Interviewer: The target is a WxcM-like domain-containing protein from Bacteria candidate phyla: MNNKKSSFYEFEFPQHTDTRGSLVPLEFDENLPFTPKRVYFLHSTPEDMIRGAHSHFIEEEIFMCIAGSCTALIDFDGTGKKEILLDSAQKAIYVGKNVWHEFKNFTPNAILLCLSSVNYLPGESNYELDYEEFQKLN

The starting minibinder is: GRKSPAERAQEEREHAEMDEILARALALGERDPEAGVERFRQRVEEVSDRGARYAVRYLRRYIRAGNDTPLSRALLQVATARLTHV

Computed backbone of the complex, before any changes:
């Protein structure tokens, strides 16, 4: 039995709240679409900066804005970039292979967390940096 | 949206700056590939994202036009790495 998964989707992790605050658990073997090999985060992004702006041939990622907010620009089928607001710490997006992603409109306190399926893999084997070339691949 | 005349002018300056950077790196690299690549690495860290992306497009066209060498491939790798560094 073969199940194809979508290359992009939005989802939420469970959040547990009590008088001490909230916990959002990321359980690698239960509620993630892949087992992460790399975690990184962006912070202190200037308000007019765009981050990302590429697609990957190999790497899959999960993005969460765990403080503040930012806007993801996503193109998963080559038809144009769609805006997705990341303004809740439990909200996540799965960004699979061949999904164009950019991030903008970071609040000053924004922290954009990324879980990646591979360790850092530079170069053209993994990255498409030209949006028009990306669109041709779809 | 739509680029203003000021934005187009700035983009043109960034492209012209990168044209000079690429020309210098290629010329130096013809005699000393390591020096050409190192010069390019230093300069590409100082340019805007638009300048670096322009370099990627330029080097892809340059390579496809018959200039597929260890030097041109290394320059492309440097520009690509600049854009994938978080």
């Amino acid at each position: 039995m073969n199940n194809k998964k979508s290359s992009f989707y939005e989802f939420e992790f469970p959040q547990h709240t009590d008088t001490r605050g909230s916990l959002v658990p990321l359980e690698f073997d239960e509620n993630l679409p892949f087992t992460p090999k790399r975690v990184y985060f962006l912070h202190s992004t200037p308000e007019d900066m765009i981050r990302g702006a590429h697609s990957h041939f190999i790497e899959e990622e999960i993005f969460m804005c765990i403080a503040g907010s930012c806007t993801a620009l996503i193109d998963f089928d080559g038809t144009g970039k769609k805006e997705i607001l990341l303004d809740s710490a439990q909200k996540a997006i799965y960004v699979g292979k061949n999904v164009w992603h950019e991030f903008k409109n970071f609040t000053p306190n924004a922290i954009l967390l990324c879980l990646s399926s591979v360790n850092y893999l530079p170069g053209e084997s993994n990255y498409e940096l030209d949006y028009e070339e990306f669109q041709k691949l779809n | 949206g739509r680029k203003s005349p000021a934005e187009r002018a700035q983009e043109e300056r960034e492209h012209a700056e990168m044209d000079e950077i690429l020309a210098r790196a290629l010329a130096l690299g013809e005699r000393d590939p390591e020096a050409g690549v190192e010069r390019f690495r230093q300069r590409v860290e100082e340019v805007s994202d638009r300048g670096a992306r322009y370099a990627v497009r330029y080097l892809r066209r340059y390579i496809r036009a018959g200039n597929d060498t260890p030097l041109s491939r290394a320059l492309l790798q440097v520009a690509t790495a600049r854009l994938t560094h978080v």

Designer: Every structure and binding outcome here comes from a model, not from measurement.

Interviewer: What do T80I and H85K do in the binder's fourth helix?

Designer: Thr80 and His85 have no assignable contacts, since the starting design cannot be placed reliably. The mutant is a predicted gain and becomes the baseline. Ile80 rests against the target's Gly123, Glu124 and Leu129, while Lys85 grazes its Tyr120. A hydrophobic anchor may help, though the swaps share the credit.

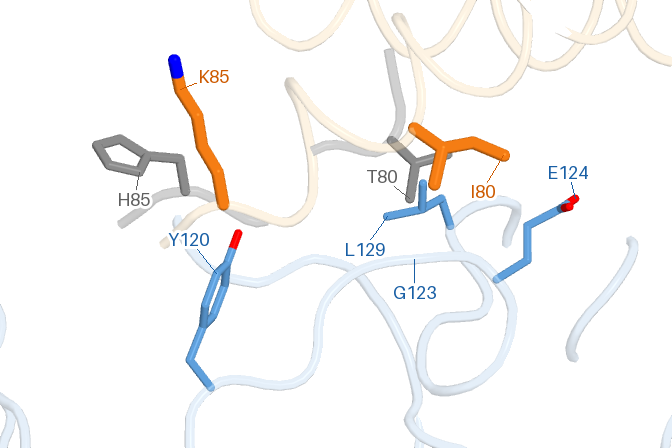
T80I and H85K appear with target Tyr120, Gly123, Glu124 and Leu129, with old side chains gray, new ones orange and target residues blue. Dashes in these pictures mark polar contacts in a single prediction; the text goes by what most predictions agree on, which may be fewer bonds.

Interviewer: What about Q77Y and A81D, on the same helix?

Designer: Gln77 hydrogen-bonds to the target's Glu124, and Ala81 has no lasting partner. Predicted binding is stronger, so both swaps stay. Tyr77 lies against target Pro122 and Gly123, and Asp81 hydrogen-bonds to Tyr120. The binder's Thr84 also shifts to Tyr120, and its Arg73 pairs with Glu124. Ring packing and new polar bonds plausibly both contribute.

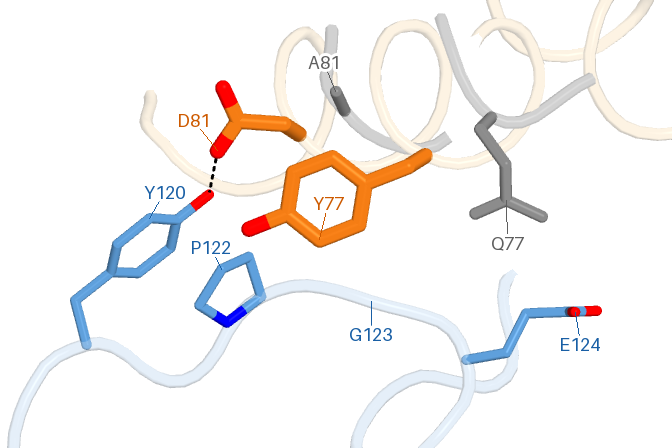
Q77Y and A81D are shown with target Tyr120, Pro122, Gly123 and Glu124.

Interviewer: And L83V, also in helix four?

Designer: Leu83 sits against the target's Leu129. Predicted binding is essentially unchanged, and the baseline stands. Valine keeps that contact and the binder's Val56 joins it, so either hydrophobic side chain seems adequate.

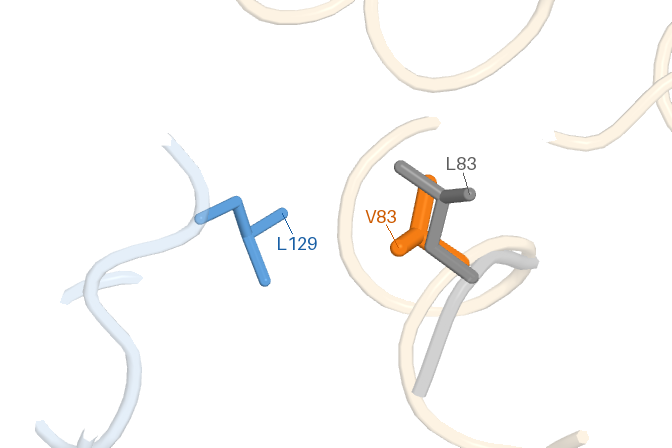
L83V is shown with target Leu129.

Interviewer: How does R57E, in helix three, fare with K85R?

Designer: Arg57 brushes the target's Asp130, while Lys85 leans on Tyr120 and makes a backbone hydrogen bond with it. The mutant is computed to be unfavorable and is dropped. Arg85 preserves those contacts, but Glu57 puts a negative charge near Asp130. Repulsion is a likely explanation, though neither swap is isolated.

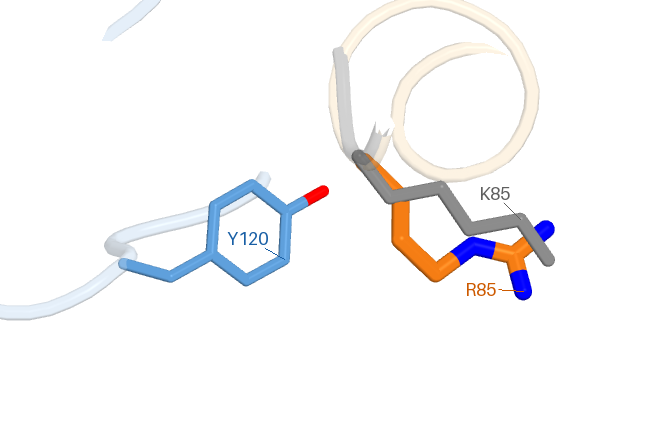
K85R is shown with target Tyr120.

Interviewer: What happens with Y77L and I80Y?

Designer: Tyr77 covers the target's Pro122 and Gly123, and Ile80 meets Gly123, Glu124 and Leu129. This is a predicted loss, so neither stays. Tyr80 adds a hydrogen bond to the backbone of target Tyr127, but Leu77 finds no stable partner, and the binder's Asp81 loses a bond to Tyr120. Leucine may be a poor substitute for a flat ring.

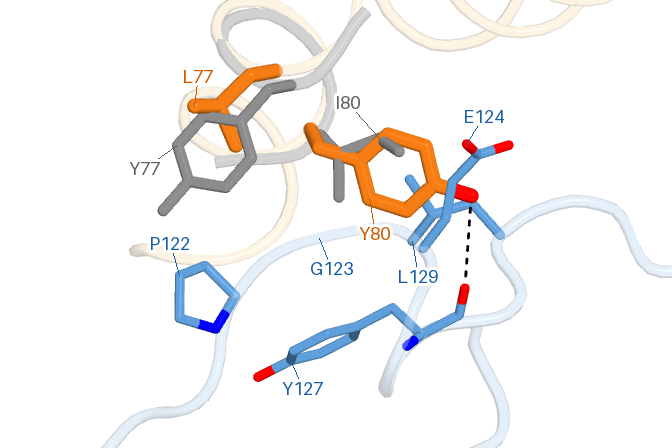
I80Y and Y77L are shown with target Pro122, Gly123, Glu124, Tyr127 and Leu129.

Interviewer: And R60H with K85E?

Designer: Arg60, in helix three, forms salt bridges with the target's Glu124 and Glu128, while Lys85 engages Tyr120. The mutant is predicted to bind far more weakly and is discarded. Its position on the target becomes uncertain. Losing two positive charges against an acidic site could explain that.

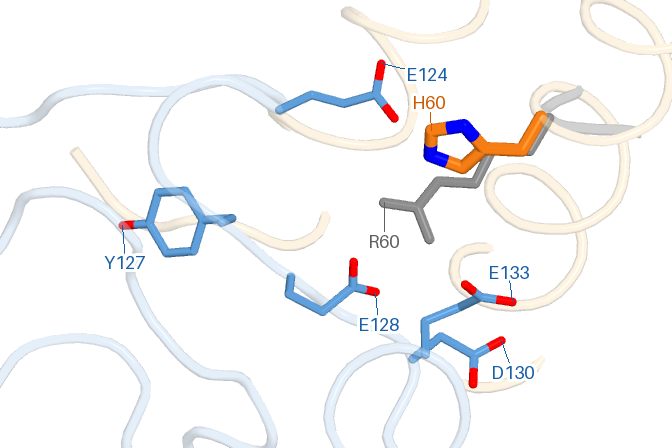
R60H, laid onto the earlier design's pose, is shown with target Glu124, Tyr127, Glu128, Asp130 and Glu133.

Interviewer: What does L76R do in helix four?

Designer: Leu76 rests against the target's Glu124. The swap is computed to be favorable and enters the baseline. Arg76 forms a salt bridge with Glu124, while the binder's Arg60 leaves that residue for Asp130 and Glu133. An exposed carboxylate probably suits arginine better than leucine.

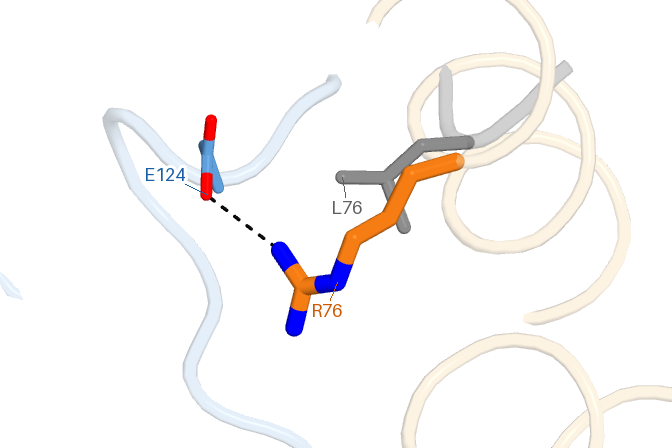
L76R is shown with target Glu124.

Interviewer: How about L83F and K85Q?

Designer: Leu83 now only skims the target's Leu129, and Lys85 still holds Tyr120. The predicted loss is large, and the baseline stays. No dependable binding arrangement emerges, so contacts cannot separate crowding by phenylalanine from the loss of lysine's charge.

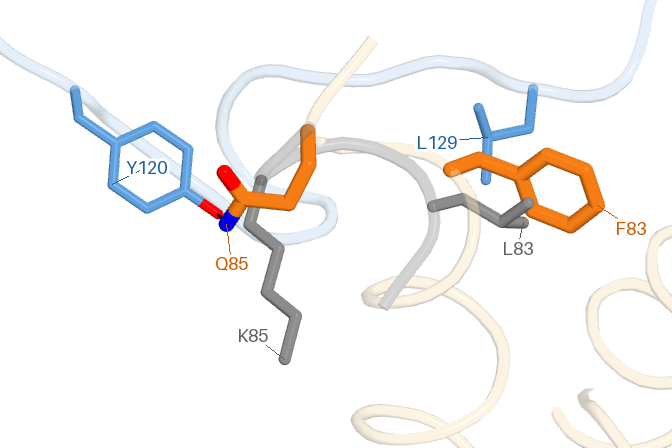
K85Q and L83F are shown with target Tyr120 and Leu129.

Interviewer: And V56S, in helix three, with L83V?

Designer: Val56 sits against the target's Leu129, which Leu83 skims. The mutant is superior by the score, and both swaps carry forward. Ser56 eases away from Leu129 while Val83 settles onto it. The binder's Arg60 gains a salt bridge with Glu133, and its Asp81 reaches Pro122. Smaller side chains may let the helices seat better. L83V alone was neutral on an earlier baseline, which does not settle the credit here.

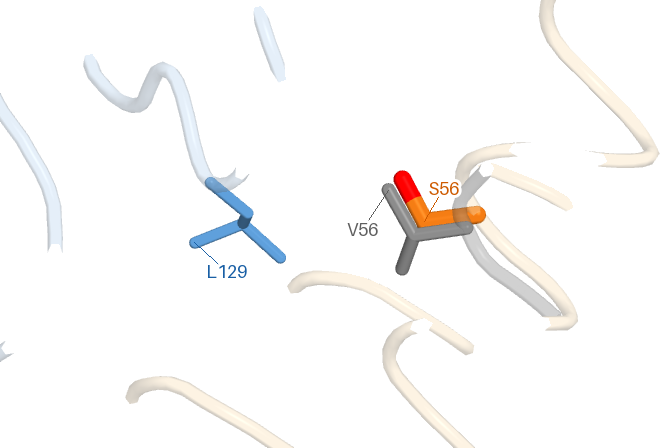
V56S is shown with target Leu129.

Interviewer: What comes of R60G and D81R?

Designer: Arg60 bridges the target's Glu128 and Glu133, while Asp81 bonds to Tyr120 and touches Pro122. Predicted binding is much weaker, so both are dropped. Gly60 has no lasting contact, Arg81 only brushes Tyr120 and Pro122, and the binder's Lys85 and Val86 lose backbone hydrogen bonds. Two anchoring regions seem to loosen together.

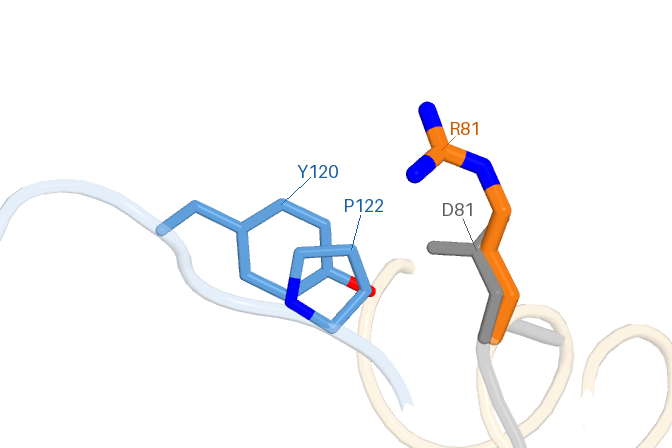
D81R is shown with target Tyr120 and Pro122.

Interviewer: And Y77E with I80Y?

Designer: Tyr77 covers the target's Pro122 and Gly123, and Ile80 meets Gly123, Glu124, Tyr127 and Leu129. The mutant is far inferior by the score and is set aside. Tyr80 keeps those partners, but Glu77 finds none, and the binder's Arg73 loses its salt bridge to Glu124. Replacing a ring with an acid near this acidic loop is probably costly, though Tyr80 may contribute.

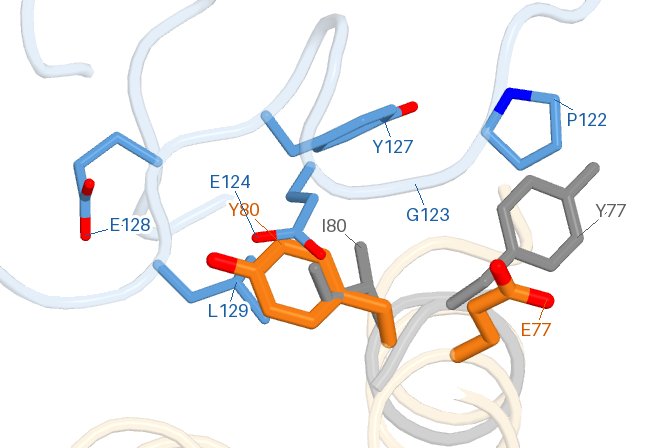
I80Y and Y77E are shown with target Pro122, Gly123, Glu124, Tyr127, Glu128 and Leu129.

Interviewer: What about R60P alone?

Designer: Arg60 pairs with the target's Glu128 and Glu133. The swap brings a large predicted loss and is not kept. Pro60 makes no consistent contact, and a new bridge from binder Arg61 to target Asp130 apparently cannot compensate. Proline removes the charge and may also distort the helix.

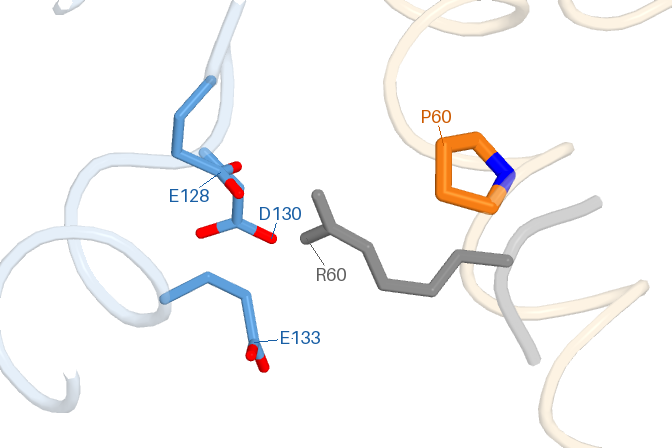
R60P is shown with target Glu128, Asp130 and Glu133.

Interviewer: How do R53E and R64Y fare in helix three?

Designer: Arg53 hydrogen-bonds to the backbone of the target's Gly52, Ala53 and Leu129, and Arg64 bridges Glu133. The pair is computed to be highly unfavorable, leaving the baseline intact. The mutant cannot be placed with any certainty. Glutamate cannot donate arginine's hydrogen bonds, and tyrosine cannot replace its charge, so either could matter.

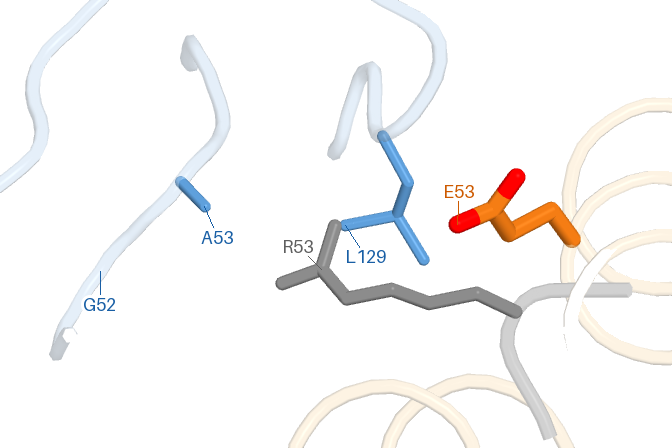
R53E is shown with target Gly52, Ala53 and Leu129.

Interviewer: And R60K with K85E?

Designer: Arg60 spans the target's Glu128 and Glu133, while Lys85 engages Tyr120. The mutant is predicted to bind much more weakly and is dropped. Lys60 bridges only Glu133, which the binder's Arg64 releases. Glu85 just grazes target Arg38, Tyr40 and Tyr120. Lysine may lack the breadth of arginine's charged head, but the weakened Tyr120 contact is also a candidate.

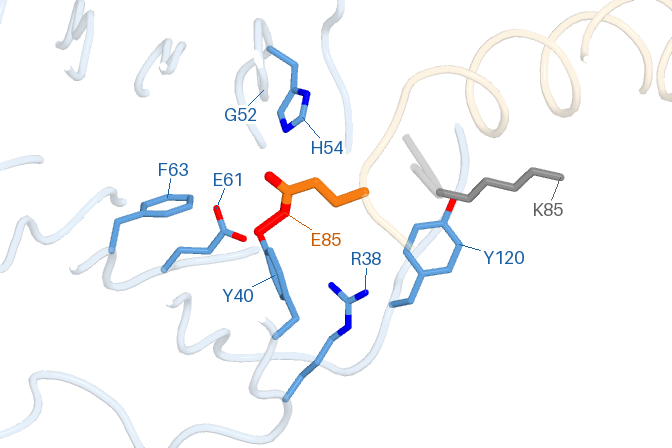
K85E is shown with target Arg38, Tyr40, Gly52, His54, Glu61, Phe63 and Tyr120.

Interviewer: What about S56Y with R60K?

Designer: Ser56 brushes the target's Leu129, and Arg60 holds Glu128 and Glu133. Predicted binding is far weaker, so neither stays. Tyr56 bonds to target Glu124 and meets Leu129, but Lys60 forms no salt bridge, and binder Arg73 loses its own. The bulky ring may disturb the charge network, or lysine may fail to sustain it.

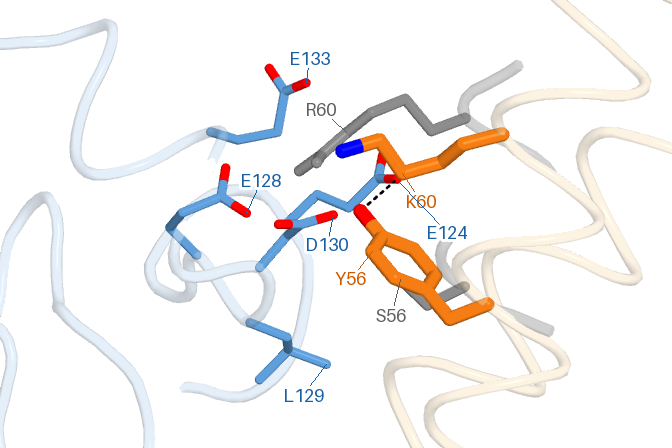
R60K and S56Y are shown with target Glu124, Glu128, Leu129, Asp130 and Glu133.

Interviewer: And Y77I alone?

Designer: Tyr77 lies over the target's Pro122 and Gly123. The swap is a predicted loss and is not kept. Like leucine and glutamate here, isoleucine finds no lasting partner. This suggests that the ring's shape and reach matter beyond hydrophobicity.

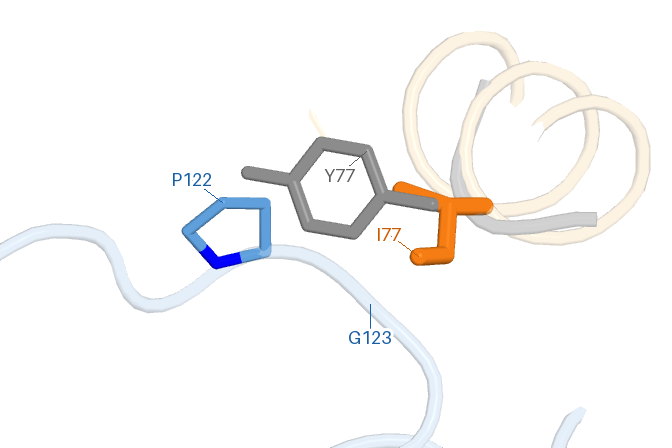
Y77I is shown with target Pro122 and Gly123.

Interviewer: Which design is best overall?

Designer: The baseline carrying V56S, L76R, Q77Y, T80I, A81D, L83V and H85K is far superior to the start by the score, and its interface is modelled with confidence: GRKSPAERAQEEREHAEMDEILARALALGERDPEAGVERFRQRVEEVSDRGARYASRYLRRYIRAGNDTPLSRALRYVAIDRVTKV

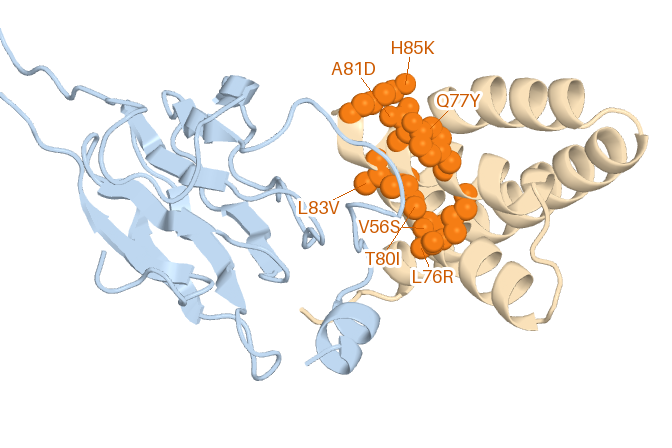
The final complex shows the target in pale blue, the binder in pale orange, and side chains changed from the start as orange spheres.

Interviewer: What does this target want from a binder?

Designer: The predictions favor arginines facing its acidic residues: binder Arg60 against Glu128 and Glu133, Arg64 against Glu133, Arg73 and Arg76 against Glu124, and Arg57 beside Asp130. Binder Arg53 donates hydrogen bonds to the target's backbone.

They also favor a ring at binder position 77 over Pro122 and Gly123, hydrophobic Ile80 and Val83 against Leu129, and a small residue at 56. Binder Asp81, Thr84 and Lys85 hydrogen-bond with the target's Tyr120, and Val86 makes a backbone bond to its Arg51.

They disfavor giving up Arg60 or Tyr77. Acids at binder positions 53, 57, 77 and 85, and aromatic bulk at 56, 80 and 83, also look worth avoiding, though that evidence comes only from paired swaps.